# Editing a minibinder against an *Anaerococcus* SH3 domain-containing protein

Our target was an SH3 domain-containing protein from *Anaerococcus*.

Target sequence: MTYNPQHIEIKENKKSKYIDEEVQINGLYETIEDAKMYSKADDSTAFDSLDKGSVVTILEEAEKGFVRVDYNGNQAYVKVSLLKGI

Starting binder sequence: SNYSMAELMPMMSMVFNALMKGAQDAKAVLESMSLDELEGLHENFDRLVMLLKEEKMREHGLSEKEADEGFEMVGIMLGYFLDKQRKKVAAANQ

Predicted starting complex, target first:
């Protein structure tokens, strides 16, 4: 089931299709290495990079192992395999 | 914003056309814009999409879904580069 957050921000755990760990919606994650930022859930759309150790909030799971994140008030797609929960 | 829709439409069109060439082309266009230009595009984004979508579909041979995806990509990049420009201007005014 794809995410549609409720009007109230709550943390949700969801089994990821692309990793063996649950993805926590609105949870805090940290990049485990430098991670490209993408404008679409597609490898061809990288436009910048987050340094290793950057903190993001996962907003929703997308296709192809991407998640949509909030980073300092801006949204982008990143690879979920490069994130660890904190 | 300080810009009319007649002024903003060519700016948004330029960003979209650059995106069709590649993400780095769109990045270069957005990085060249002033804070006022980026804020104008951001404040009027949904309206600009409504006004330009059919033209971009025709011009680039896109389905409605493909055009929607293209404008979504522009929106993500616009928000990011607007924030960068805000920080740059704030630092220069210190």

The structures and outcomes that follow came from computation, so take them as plausible predictions that no experiment has checked.

## Glutamate 72 to tyrosine

We began in the binder's fourth helix, where glutamate 72 to tyrosine was predicted to be a strongly affinity-reducing change. The glutamate had formed a salt bridge with Arg68, on a target strand. Tyrosine removed the charge and added a ring, and the binder could no longer be placed reliably, so the cause was hard to pin down. The starting design remained our template, meaning the best design so far.

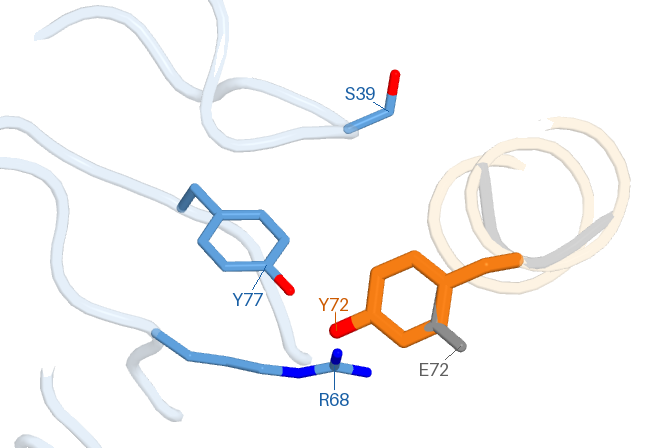
Glutamate 72 to tyrosine, laid onto the earlier pose, with the old side chain in gray, the new one in orange, and target Ser39, Arg68 and Tyr77 in blue. Here and below, any dashes link polar atoms that lie close in one sampled model; the text follows the consensus of the predictions, so the two can differ.

## Alanine 23 to proline

After alanine 23 to proline, in the second helix, the binder showed a predicted gain in affinity over the template. Alanine had rested against Thr45 in a target loop. Proline kept that contact and also reached Ala46. Proline often disrupts helices, but here its compact ring seemed to fit the loop well. This variant became the template.

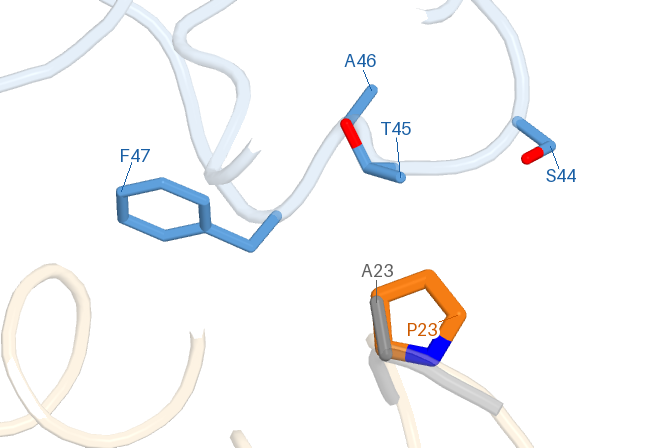
Alanine 23 to proline, with target Ser44, Thr45, Ala46 and Phe47.

## Lysine 27 to tyrosine

Computed against the new template, lysine 27 to tyrosine came out strongly negative for binding. This lysine, also in the second helix, had only grazed the target's Phe47 and Asp48, yet without it no convincing complex emerged. Such light contact did not explain so large a loss.

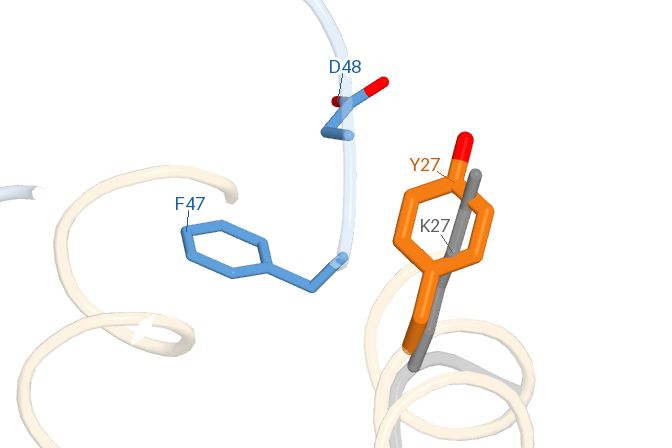
Lysine 27 to tyrosine, with target Phe47 and Asp48.

## Proline 23 to leucine

In comparison to the template, the binder carrying proline 23 to leucine showed a large predicted loss of affinity. Proline had nestled against the target's Thr45 and Ala46, whereas leucine left the binding arrangement uncertain. Since alanine and proline had both been accommodated, the likely problem was too little room for a longer, branched side chain.

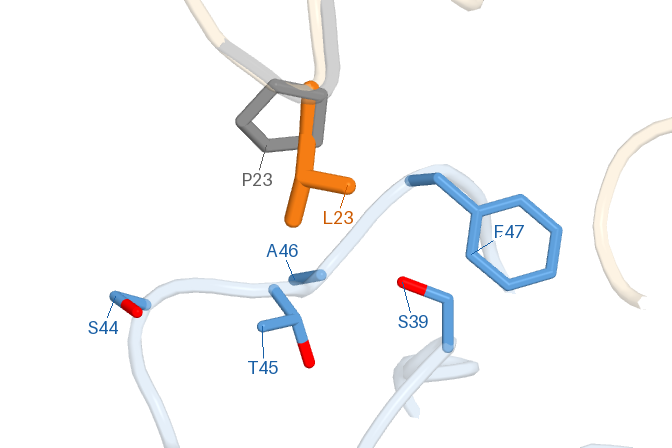
Proline 23 to leucine, laid onto the earlier pose, with target Ser39, Ser44, Thr45, Ala46 and Phe47.

## Lysine 27 to leucine

For the binder in complex with the target, lysine 27 to leucine was a strongly affinity-reducing change in the predictions. Again, a glancing contact with target Phe47 and Asp48 gave way to an unreliable complex. Both replacements had removed a positive charge near the acidic Asp48, so electrostatics may have mattered, although we saw no salt bridge there.

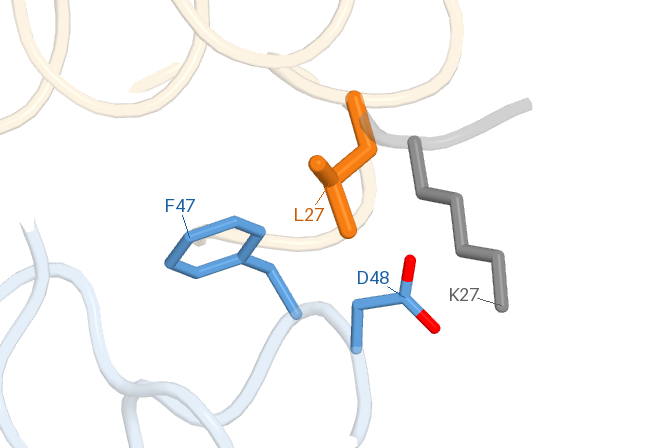
Lysine 27 to leucine, with target Phe47 and Asp48.

## Glutamate 69 to glutamine

After glutamate 69 to glutamine, back in the fourth helix, the binder was expected to lose affinity relative to the template. Glutamate had made a salt bridge with Lys40 in a target loop. Glutamine still touched that lysine and hydrogen-bonded to it. Notice that the shape hardly changed, which suggested that the charge itself was valuable.

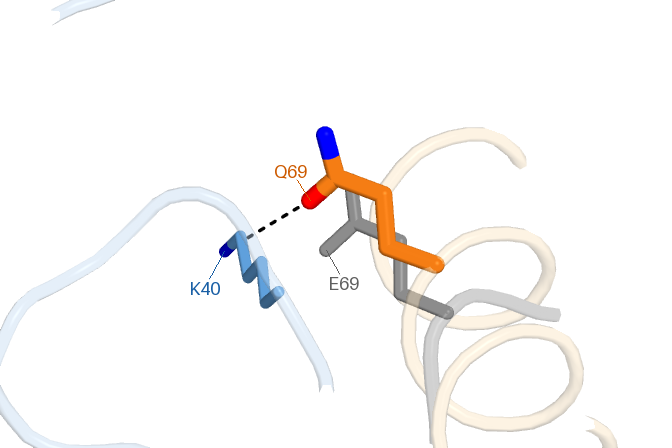
Glutamate 69 to glutamine, with target Lys40.

## Methionine 77 to glycine

When methionine 77 to glycine was computed against the template, the outcome was sharply negative for binding. The methionine had lain against the target's Ser39 and Phe47, and the glycine variant found no dependable position. Removing the side chain probably left a gap beside Phe47, and glycine may also have loosened the fourth helix.

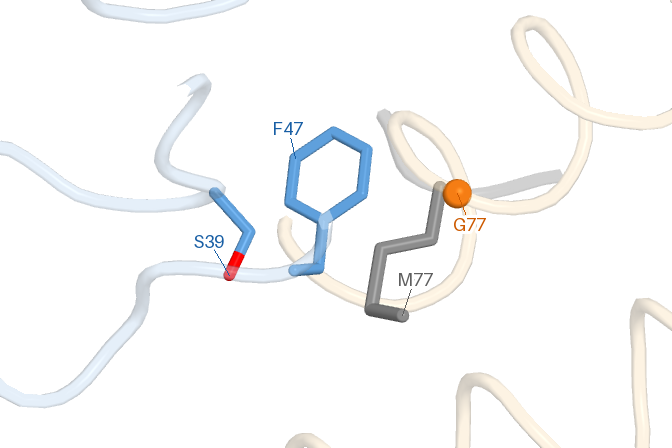
Methionine 77 to glycine, laid onto the earlier pose, with target Ser39 and Phe47.

## Methionine 73 to phenylalanine

Compared with the template, the binder carrying methionine 73 to phenylalanine showed a steep drop in predicted affinity. One helical turn before position 77, this methionine had touched the target's Ser39, Lys40 and Thr45. With phenylalanine, the complex was poorly defined. A rigid, greasy ring was presumably a bad match for those polar loop residues.

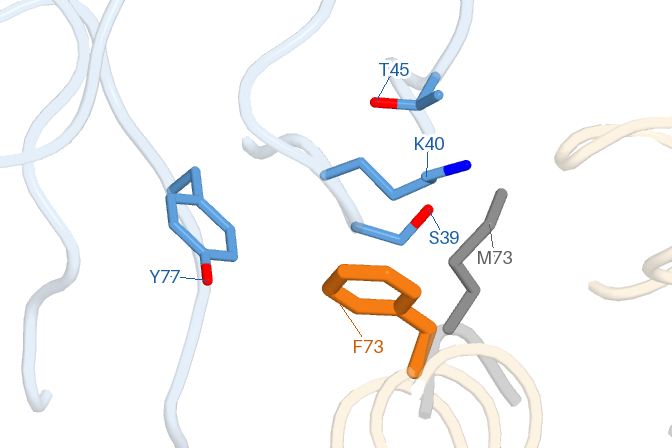
Methionine 73 to phenylalanine, with target Ser39, Lys40, Thr45 and Tyr77.

## Methionine 73 to glutamate

In the modelled complex, methionine 73 to glutamate was an affinity-enhancing change. Glutamate gave up the contact with target Thr45, stayed against Ser39 and Lys40, and added a hydrogen bond to Ser39. A flexible, acidic side chain apparently suited a hydroxyl and a nearby positive charge better than either hydrophobic residue had. The template now carried Pro23 and Glu73.

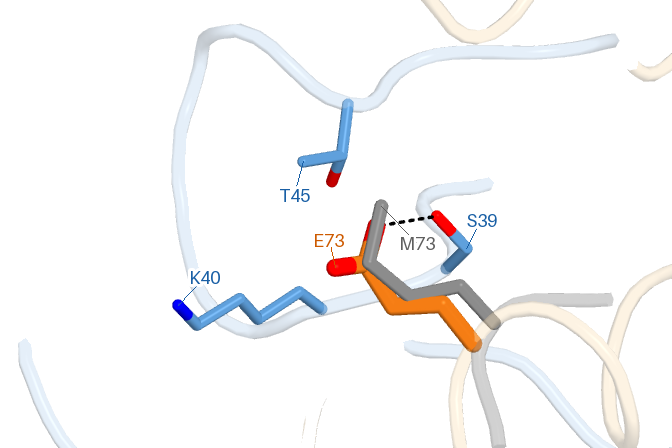
Methionine 73 to glutamate, with target Ser39, Lys40 and Thr45.

## Glutamate 72 to tryptophan

After glutamate 72 to tryptophan, the binder showed a predicted loss in affinity relative to that template. The salt bridge to target Arg68 was replaced by packing against Arg68 and Tyr77, with a hydrogen bond to Tyr77. Nearby, the binder's Glu73 gained a salt bridge to Lys40, but its Ile76 lost touch with target Ala76 and Tyr77. The new interactions apparently did not repay what was given up.

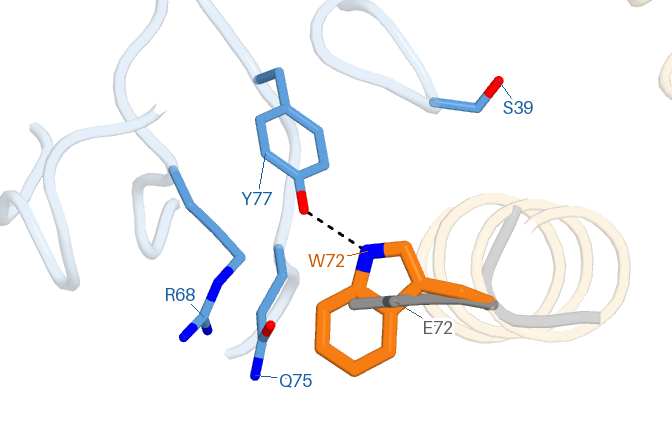
Glutamate 72 to tryptophan, with target Ser39, Arg68, Gln75 and Tyr77.

## Methionine 77 to phenylalanine

Set against the template, methionine 77 to phenylalanine was computed to be strongly negative for binding. The ring met the same target residues, Ser39 and Phe47, but the whole binder shifted. Its Glu72 picked up packing and a hydrogen bond with target Tyr77, while Pro23 left Thr45 and Ala46, and Glu69 lost its salt bridge to Lys40. Together with glycine, this suggested a space fitted to methionine's size and flexibility.

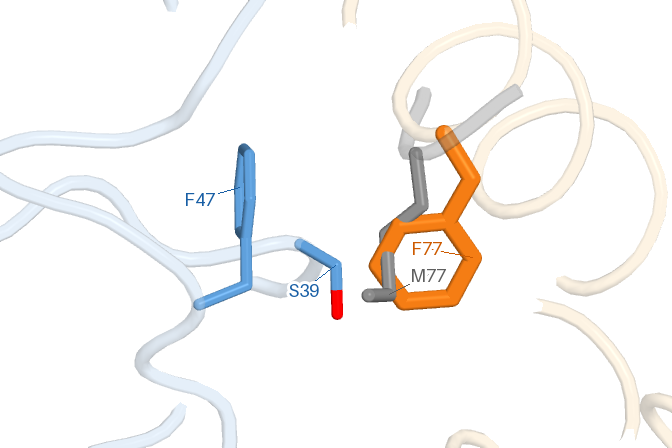
Methionine 77 to phenylalanine, with target Ser39 and Phe47.

## Aspartate 83 to asparagine

In comparison to the template, the binder carrying aspartate 83 to asparagine showed a loss of predicted affinity. In the template, this aspartate, farther along the fourth helix, only brushed the target's Asn74. Asparagine leaned on Asn74 and hydrogen-bonded to it. So the local contacts looked richer, and they did not account for the result.

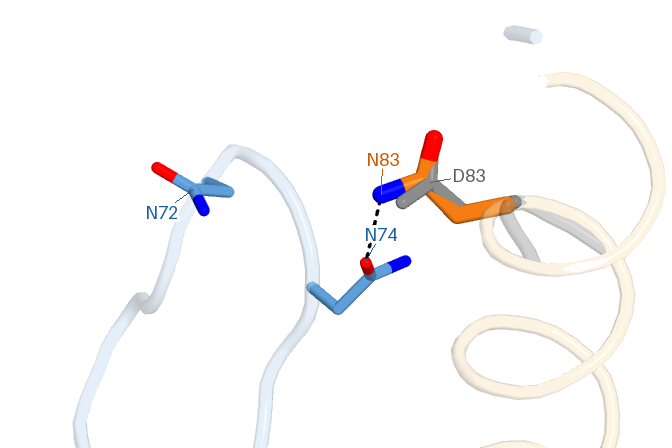
Aspartate 83 to asparagine, with target Asn72 and Asn74.

## Isoleucine 76 to histidine

For the bound complex, isoleucine 76 to histidine was predicted to be a severely affinity-reducing change. The isoleucine had sat at the heart of the interface, among the target's Ser39, Phe47, Gln75, Ala76 and Tyr77. With histidine, no trustworthy placement was found. A flat, polar ring probably could not reproduce that aliphatic packing.

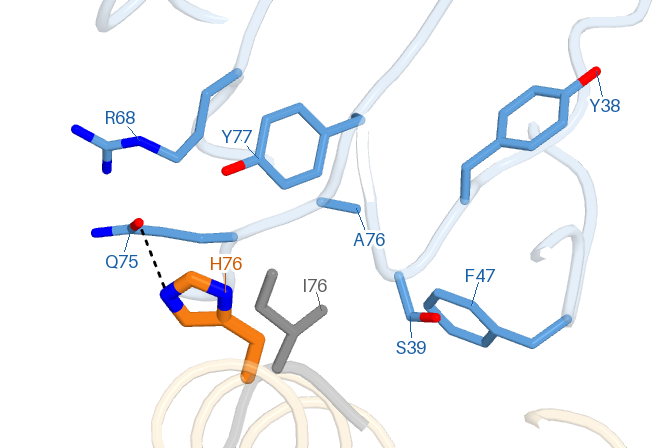
Isoleucine 76 to histidine, with target Tyr38, Ser39, Phe47, Arg68, Gln75, Ala76 and Tyr77.

## Tyrosine 80 to tryptophan

After tyrosine 80 to tryptophan, one turn farther along, the binder was predicted to gain affinity over the template. Tyrosine had contacted the target's Met37, Phe47 and Asp48, hydrogen-bonding to Asp48. Tryptophan let go of Asp48, kept Met37 and Phe47, and spread across Leu50, Tyr71, Asn74, Gln75 and Ala76, with a hydrogen bond to the Gln75 backbone.

The binder's Ile76 lost its contact with target Ala76, but the larger ring seemed to more than compensate by covering this partly hydrophobic strand surface. Trp80 joined Pro23 and Glu73 in the template.

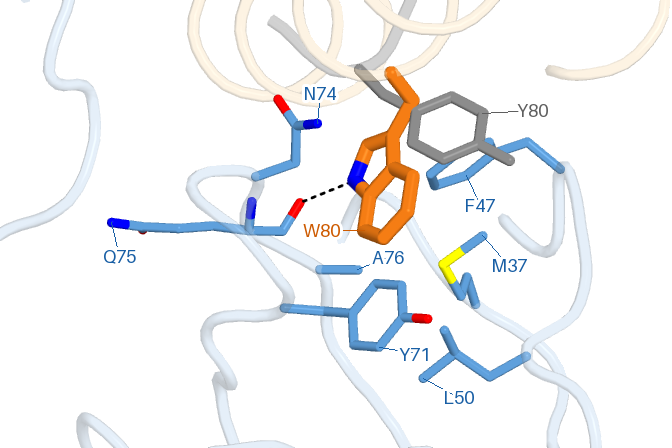
Tyrosine 80 to tryptophan, with target Met37, Phe47, Leu50, Tyr71, Asn74, Gln75 and Ala76.

## Isoleucine 76 to tryptophan

The computed outcome of isoleucine 76 to tryptophan, against this template, was strongly negative for binding. Isoleucine had by now settled against target Ser39, Phe47, Arg68 and Tyr77, and tryptophan left the binder without a credible fit. As with histidine, a ring seemed the wrong shape for this enclosed spot.

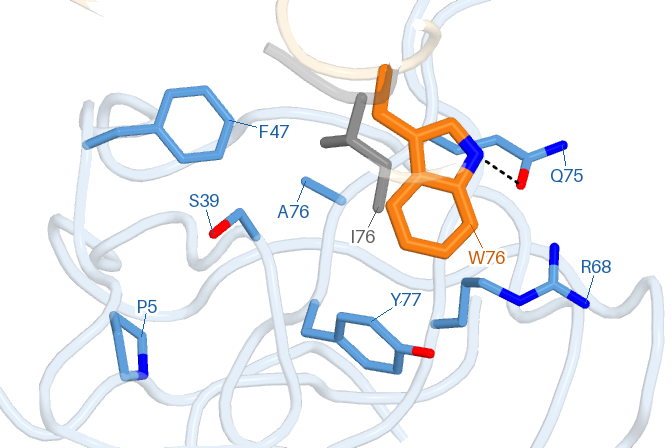
Isoleucine 76 to tryptophan, with target Pro5, Ser39, Phe47, Arg68, Gln75, Ala76 and Tyr77.

## Glutamate 72 to phenylalanine

Compared with the template, the binder carrying glutamate 72 to phenylalanine showed essentially no change in predicted affinity. The salt bridge to target Arg68 was traded for packing with Pro5, Arg68 and Tyr77. The binder's Asp83 gained a hydrogen bond to Asn74, while Glu69 lost its bridge to Lys40 and Trp80 lost its packing with Gln75.

Gains and losses apparently cancelled, and Glu72 stayed. That salt bridge was therefore replaceable here. Because each aromatic residue had entered a different template, we could not cleanly rank the rings themselves.

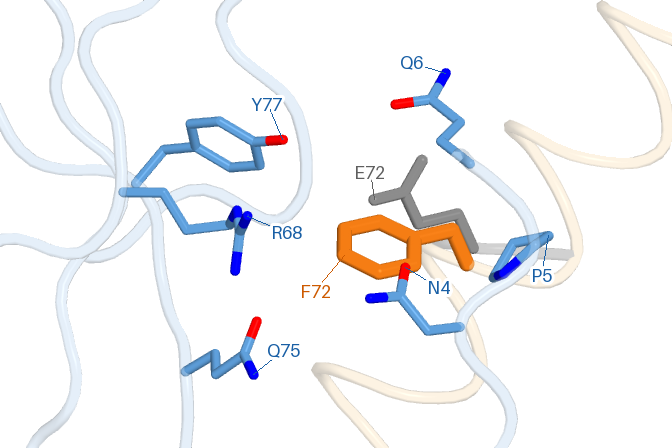
Glutamate 72 to phenylalanine, with target Asn4, Pro5, Gln6, Arg68, Gln75 and Tyr77.

## What the target wanted from a binder

The best design combined alanine 23 to proline, methionine 73 to glutamate and tyrosine 80 to tryptophan. Its interface was modelled with confidence, and its predicted binding was far better than the starting design's.

Final binder sequence: SNYSMAELMPMMSMVFNALMKGPQDAKAVLESMSLDELEGLHENFDRLVMLLKEEKMREHGLSEKEADEGFEEVGIMLGWFLDKQRKKVAAANQ

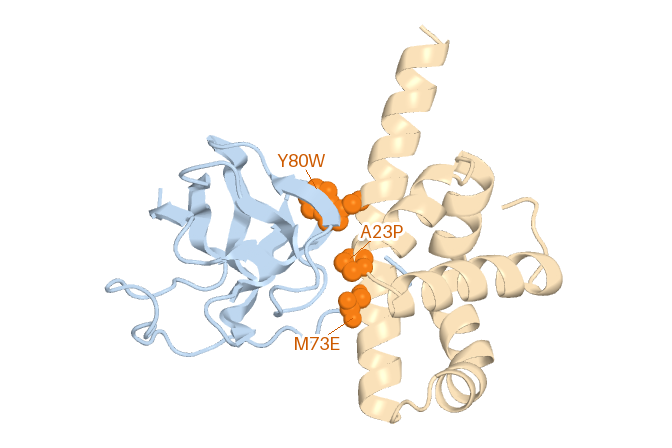
The whole final complex, with the target in pale blue, the binder in pale orange, and side chains that differ from the start as orange spheres.

So what did the predictions favor? At the center, they favored hydrophobic packing around the target's Phe47, supplied by the binder's Ile76, Met77, Trp80 and the unedited Phe81. Position 80 rewarded a large ring able to reach Leu50 and Tyr71 and bond to the Gln75 backbone. Positions 76 and 77 did best with their original nonaromatic side chains.

Around that center, they favored acidic binder residues: Glu69 paired with Lys40, Glu73 bonded to Ser39, and Glu72 paired with Arg68, though phenylalanine served about as well at 72. On the second helix, they favored a compact proline at 23 against the target's Thr45 and Ala46.

They argued against rings at binder positions 73, 76 and 77, glycine at 77, leucine at 23, and tyrosine or tryptophan at 72. They also argued against neutralizing Glu69, Lys27 or Asp83, even though the last two had made little contact when they were edited.